Changes to a minibinder against Dyella DNA primase

The target is DNA primase from an unclassified Dyella, possibly just one domain of it.

Target sequence: MTFRTINESTLPRNWRKRLPRPMDYYPSELRALRRTYPGGIEGHCPFCGDRHRALKVDLRGAERHWRCFACDQQGDIVDFHHRKAGLSFESAVLSLMEMR

Starting binder: QSLSRREAMRRVREVAERFVAAKPPEDDVLEARVEVDEYTVDILYSPESGVWLGFVKIKGREEEFLMAKSLEEFLEKVEEILN

Co-folded model of the target and the binder:
Amino acid sequence: MTFRTINESTLPRNWRKRLPRPMDYYPSELRALRRTYPGGIEGHCPFCGDRHRALKVDLRGAERHWRCFACDQQGDIVDFHHRKAGLSFESAVLSLMEMR
Amino acid sequence: QSLSRREAMRRVREVAERFVAAKPPEDDVLEARVEVDEYTVDILYSPESGVWLGFVKIKGREEEFLMAKSLEEFLEKVEEILN
Repeated sequence: MTFRTINESTLPRNWRKRLPRPMDYYPSELRALRRTYPGGIEGHCPFCGDRHRALKVDLRGAERHWRCFACDQQGDIVDFHHRKAGLSFESAVLSLMEMR
Repeated sequence: QSLSRREAMRRVREVAERFVAAKPPEDDVLEARVEVDEYTVDILYSPESGVWLGFVKIKGREEEFLMAKSLEEFLEKVEEILN
């Protein structure tokens, strides 16, 4: 068995604070963007073929949360990136940290 | 029409310049809405990243989205849409 001997994960402590803000990530990842409420945007969900702008994001949200109201998938920015980019959880976090 | 367009652009420039001058905390996202007659422009700015977002709605037309990485690029893109 070959394991890394790093006793922490390969992710830095407090990596959640090193992720990009919603405004710096979601707008470039979504299509057909439109404003909803102050700080809110909507677009086509990349996961379910929705063409009714069912995916919603609050660009000011501290939780970096998204939800599609057509397929009911939801999560934070890591869930979105991991799923959309086809990366592992750890790779998605590292990828996002480089965008900051 | 022409006066309204120029007034909308003037107000957008004024807001954007105020955002840059404000020097807000890095974790802020500044936003404002400019409404002049048939023109509506929503402006968002991230001081930390220097990113600008614009959502431009002209009554009777589909809303247009723009993204820019500088004040000058932002103002140019808004003006292009308003024309």

All structures and binding effects here were predicted by computer, not measured.

Mutant 1. F65→L was predicted to weaken binding relative to the starting design. F65, on the binder's fourth strand, had rested against target P27 and L33. The leucine version gave no reliable pose, so its contacts were unknown. Leucine may have fitted that patch poorly, but one swap could not show that a ring was required.

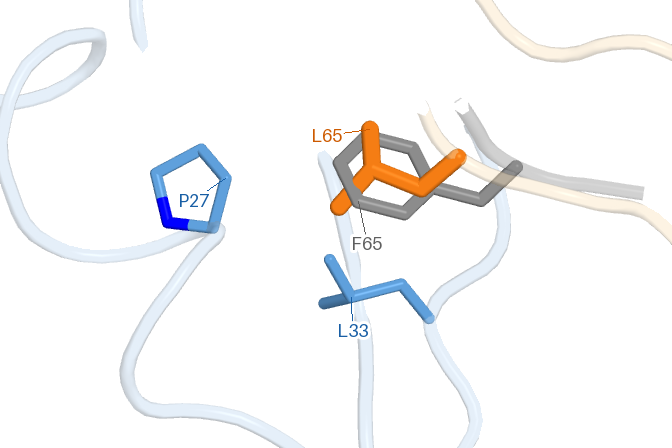
F65→L near target P27 and L33, with the old side chain gray, the new one orange and target residues blue. Each close-up shows one of several predicted models, with close polar atoms joined by dashes; the description keeps to bonds found in a majority of the models.

Mutant 2. D27→T with D28→G likely gave a tighter binder, by prediction, and became the current lead. In this binder loop, D27 had made a backbone hydrogen bond to target R21, whereas T27 only grazed target R21 and R60. Position 28 brushed R21 before and after. The contacts did not explain the gain, though glycine may have let the loop settle more easily.

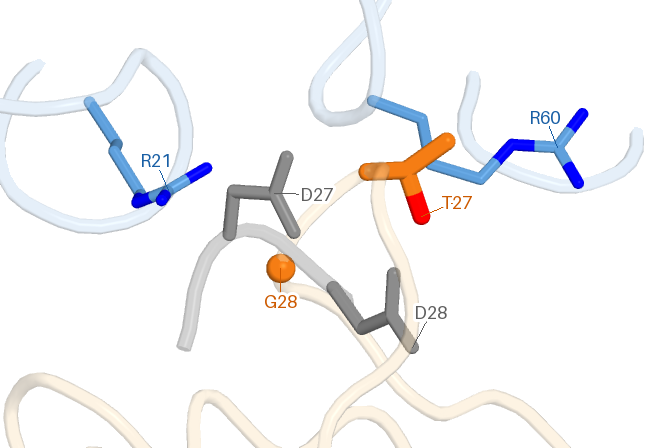
D27→T and D28→G near target R21 and R60, with the old binder laid onto the new pose.

Mutant 3. Following F55→M and E62→D, the binder was expected to bind far more weakly than the current lead. F55, on the third strand, had lain against target L33, R34, R35 and I41, while loop residue E62 hardly reached target R53. No dependable pose emerged. Losing the broad, flat ring seemed the likelier cause, although the changes were not separated.

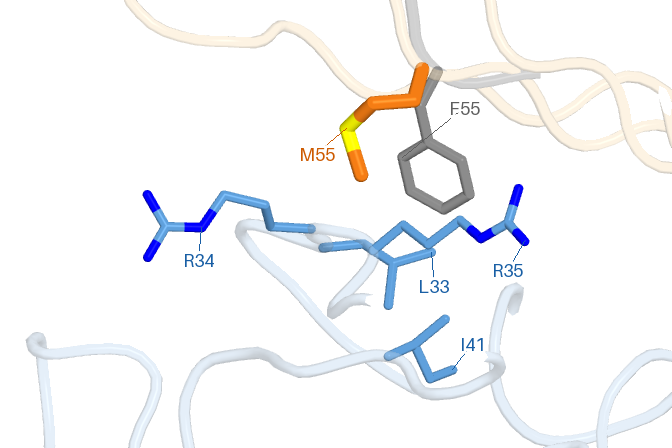
F55→M with target L33, R34, R35 and I41.

Mutant 4. According to the prediction, L53→V bound worse than the current lead. L53, also on the third strand, had made nonpolar contact with M23 and P27 on a target helix. The mutant could not be placed with confidence. Valine is still hydrophobic but is shorter and branches nearer the backbone, so it probably fitted that surface less well.

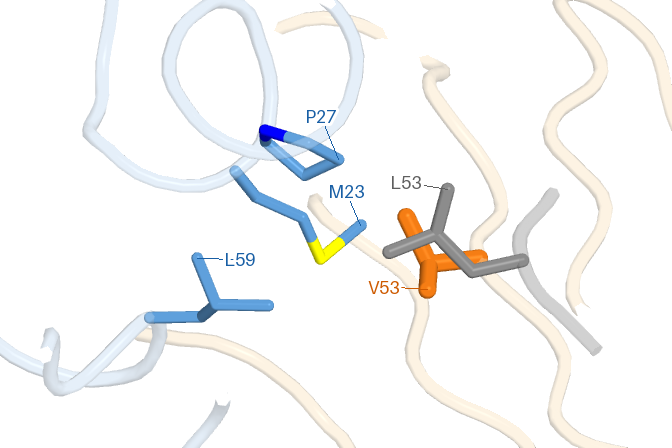
L53→V with target M23, P27 and L59.

Mutant 5. V51→T with M67→I raised predicted binding, and both were carried forward. On the third strand, V51 had only skimmed target M23 and D24, while the similarly sized T51 added a hydroxyl that hydrogen-bonded to D24. On the fourth, I67 kept methionine's contact with target P27 and also reached S28. Either change could have helped, despite binder E31 losing its packing against target P38.

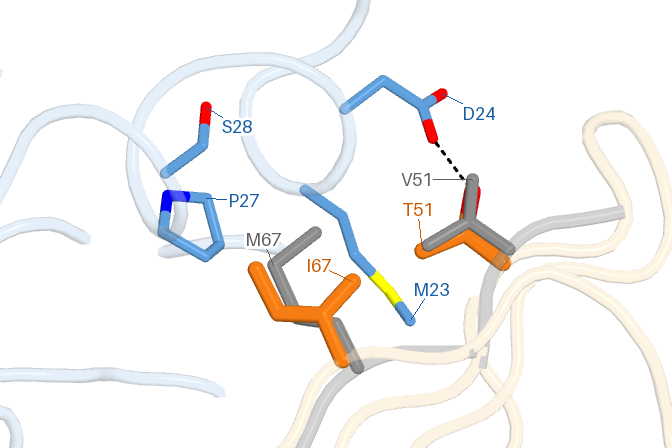
V51→T and M67→I with target M23, D24, P27 and S28.

Mutant 6. In models of the complex, E31→R with F55→Y bound far less favorably than the current lead. E31, on the first strand, had formed salt bridges with target R35 and R60 and a hydrogen bond to the G39 backbone. Arginine would bring positive charge to those arginines, and tyrosine would add a hydroxyl where F55 met target L33, R34, R35 and I41. Without a trustworthy pose, both remained suspects.

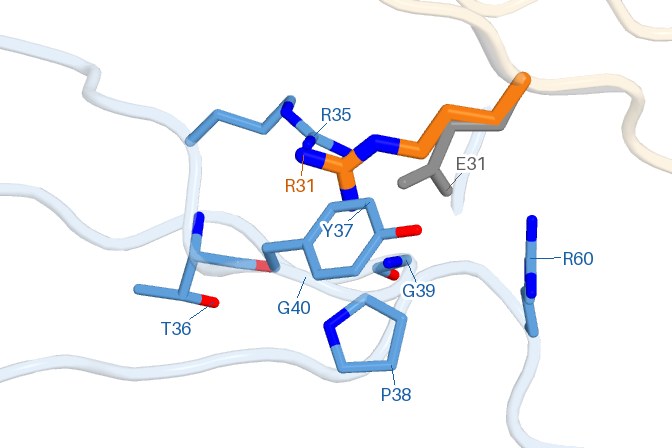
E31→R laid onto the earlier pose, with target residues including R35, G39 and R60.

Mutant 7. Y45→A was predicted to strengthen binding and became the current lead. This second-strand position made only glancing contact with target M23 as either residue. Elsewhere, binder T51 gained packing against M23, while binder E48 lost packing against target R21 but kept its salt bridge. The benefit was probably indirect, perhaps because removing the ring let the sheet sit differently.

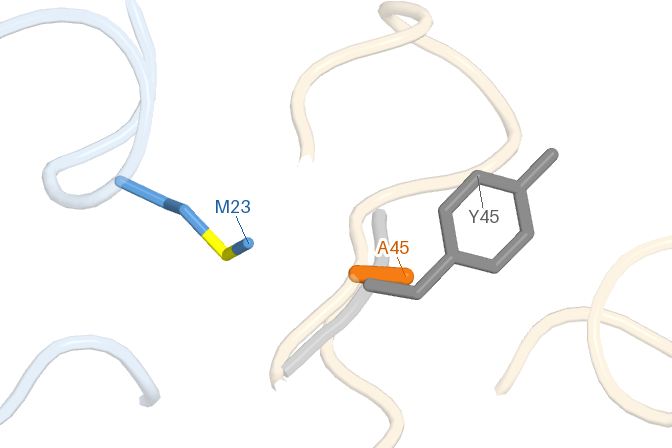
Y45→A beside target M23.

Mutant 8. E48→T with L53→E was computed to be a much looser binder than the current lead, and it had no convincing pose. Threonine could not replace the salt bridge from loop residue E48 to target R21. Glutamate would put a charge where L53 had covered target M23 and P27, and burying an unpaired charge is usually costly. Either could account for the drop.

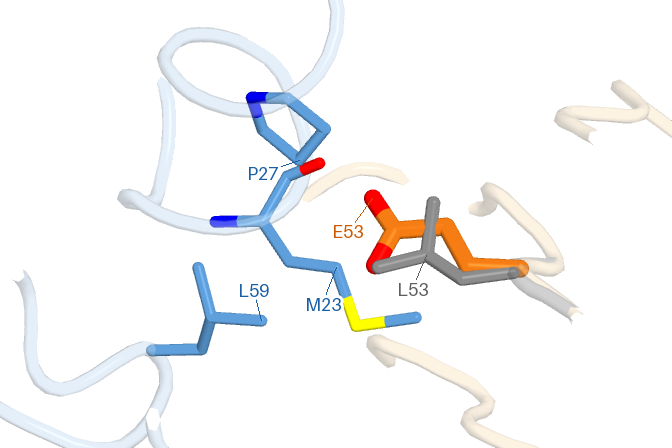
L53→E laid onto the earlier pose, with target M23, P27 and L59.

Mutant 9. After E31→N and A45→E, predicted binding was far weaker than for the current lead. E31 had paired with target R35 and hydrogen-bonded to the G39 backbone, and asparagine is both shorter and uncharged. Position 45, marginally in contact with target M23, gained bulk and charge. The pose was unreliable, but the missing carboxylate at 31 was a plausible cause.

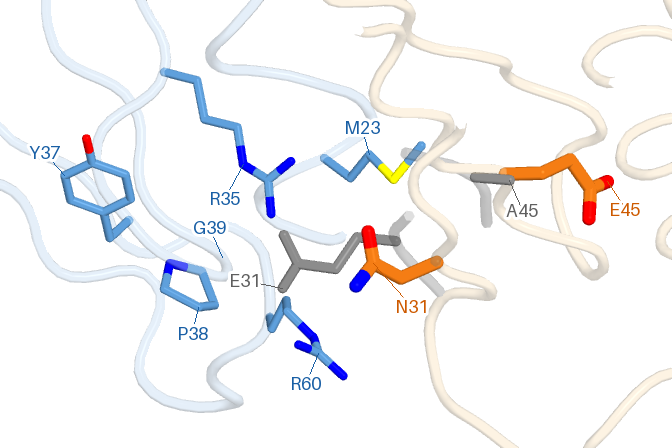
E31→N and A45→E with target residues including M23, R35, G39 and R60.

Mutant 10. The prediction had G28→R with L53→Q binding far worse than the current lead, without a credible pose. Arginine replaced a flexible glycine close to target R21, risking charge repulsion. Glutamine put a polar amide where L53 had met target M23 and P27. That fitted a preference for leucine at 53, though the loop change may have contributed.

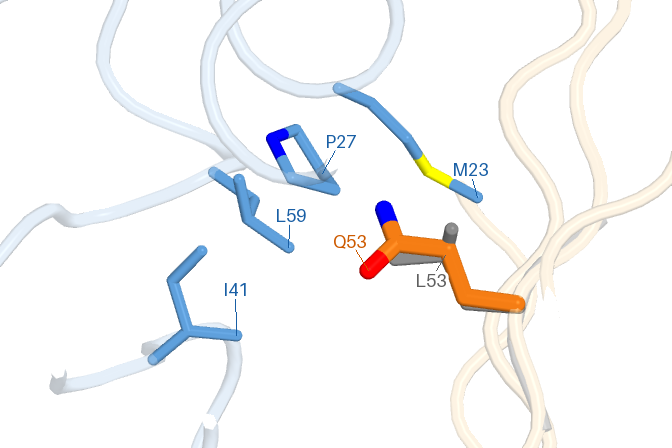
L53→Q laid onto the earlier pose, with target M23, P27, I41 and L59.

Mutant 11. E31→Q with F55→L sent predicted binding far below the current lead's. Glutamine kept glutamate's length and could in principle still hydrogen-bond to target G39, but could not form the salt bridge with R35. Leucine offered less flat surface than F55 had presented to target L33, R34 and R35. No firm pose was found, and neither loss could be singled out.

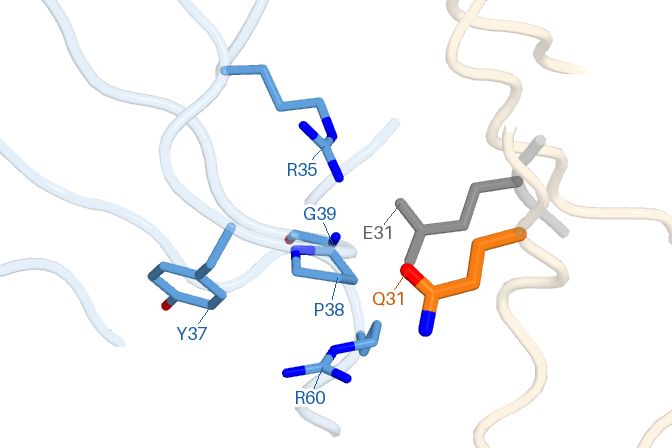
E31→Q with target R35, Y37, P38, G39 and R60.

Mutant 12. In the modelled complex, F65→A bound more favorably and became the current lead. By then F65 packed only against target L33, a contact alanine kept. Binder I67 now reached L33 too, although binder L44 lost target R35 and binder S46 lost target M23. The small side chain may have made room for I67. The earlier leucine had been tried alongside M67, so the surroundings may have mattered as much as size.

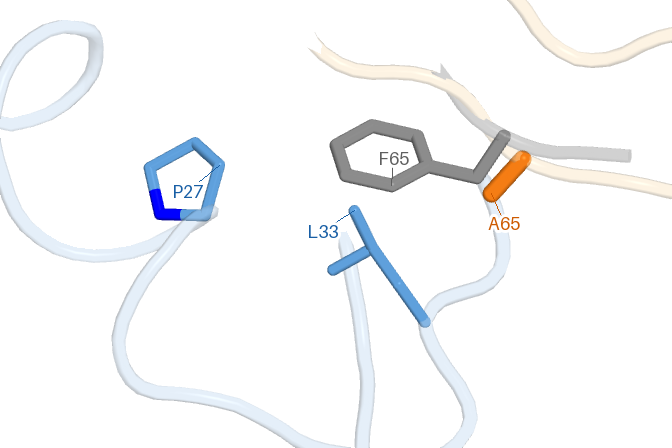
F65→A with target P27 and L33.

Mutant 13. G28→Y was predicted to weaken binding sharply against the current lead. Glycine had brushed target R21, while tyrosine made no steady target contact. Binder V29 picked up target L59, but binder T27 lost target R60, binder E62 lost its salt bridge to target R34, and binder E63 stopped packing against R34. Replacing glycine probably reshaped the loop and shifted the binder.

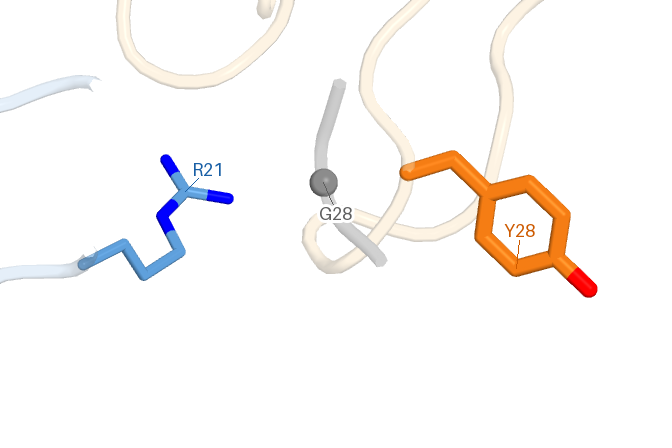
G28→Y near target R21.

Mutant 14. E63→Y was likely on par with the current lead in predicted binding and was not kept. Loop residue E63 had packed against target R34 and formed a salt bridge with it. Tyrosine kept the packing and hydrogen-bonded to the target R35 backbone instead. Binder V29 and L44 gained target L59 and G39, respectively, while binder E48 and E62 lost their salt bridges. The trades apparently cancelled.

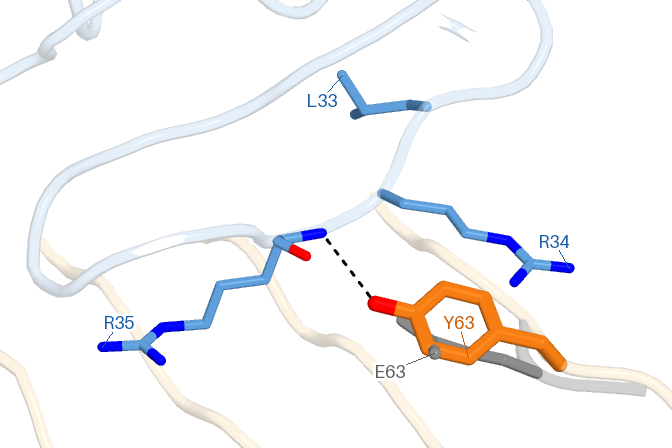
E63→Y with target L33, R34 and R35.

Mutant 15. With L53→F and F55→H, the binder was expected to bind much more weakly than the current lead. F53 left target M23 and P27 for L33 and I41. H55 stayed against target R34 and R35 and hydrogen-bonded to the R35 backbone, but lost L33. Binder L44 gained target G39, while contacts from binder T27, E62 and I67 disappeared. The new interactions seemingly could not replace the original nonpolar fit.

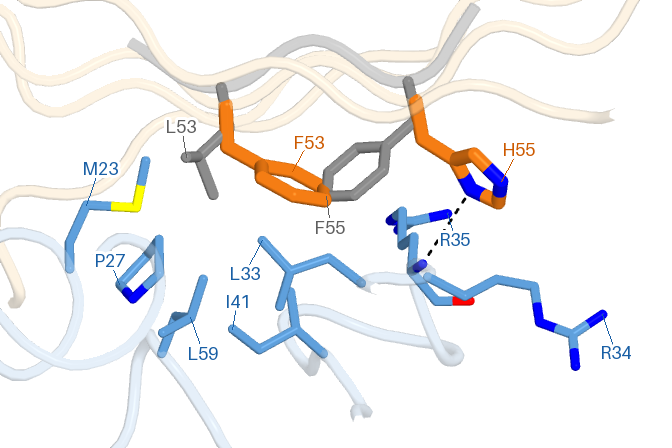
L53→F and F55→H with target residues including M23, P27, L33, R34, R35 and I41.

Mutant 16. By prediction, E48→D with L53→G bound far worse than the current lead. D48 kept the salt bridge to target R21 but sat near the like-charged target D24. G53 lost target P27 and scarcely reached M23. Binder S46 and T51 gained some packing, while binder E62 and E63 lost contacts with target R34, and binder I67 with target S28. Stripping away leucine probably hurt, and repulsion may have added to it.

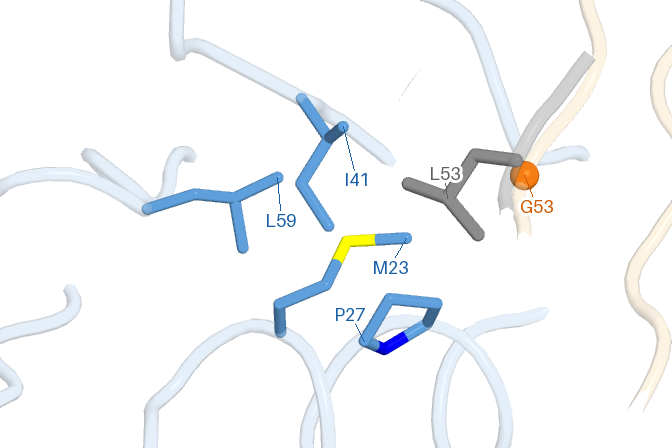
L53→G with target M23, P27, I41 and L59.

The best design overall was mutant 12, carrying D27→T, D28→G, Y45→A, V51→T, F65→A and M67→I. It was predicted to bind far better than the start, with a confidently modelled interface.

Final binder: QSLSRREAMRRVREVAERFVAAKPPETGVLEARVEVDEYTVDILASPESGTWLGFVKIKGREEEALIAKSLEEFLEKVEEILN

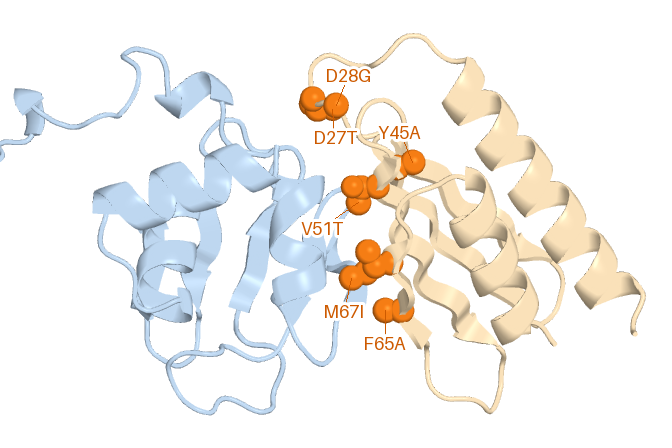
The final complex, with the target pale blue, the binder pale orange and side chains that differ from the start as orange spheres.

For this target, the predictions favored a close nonpolar fit across M23, P27 and L33. On the binder, that meant leucine at 53, supported by V29, L44 and I67, and phenylalanine at 55 against target L33, R34 and R35. Every mutant that replaced L53 or F55 fared worse, although only L53→V was tried alone.

Around that patch, the favored designs met the target's arginines with acids: binder E31 and D42 at R35, E48 at R21, and E62 and E63 at R34. All replacements of E31 came in poorly performing pairs, whereas position 63 tolerated tyrosine. Binder S49 and T51 supplied hydroxyls to target D24.

The predictions also favored small residues at binder positions 28, 45 and 65, with glycine at 28 and alanine at the other two. They argued against bulk at 28, leucine at 65 (at least alongside M67) and, more tentatively, polar groups at 53 or losing the negative charge at 31.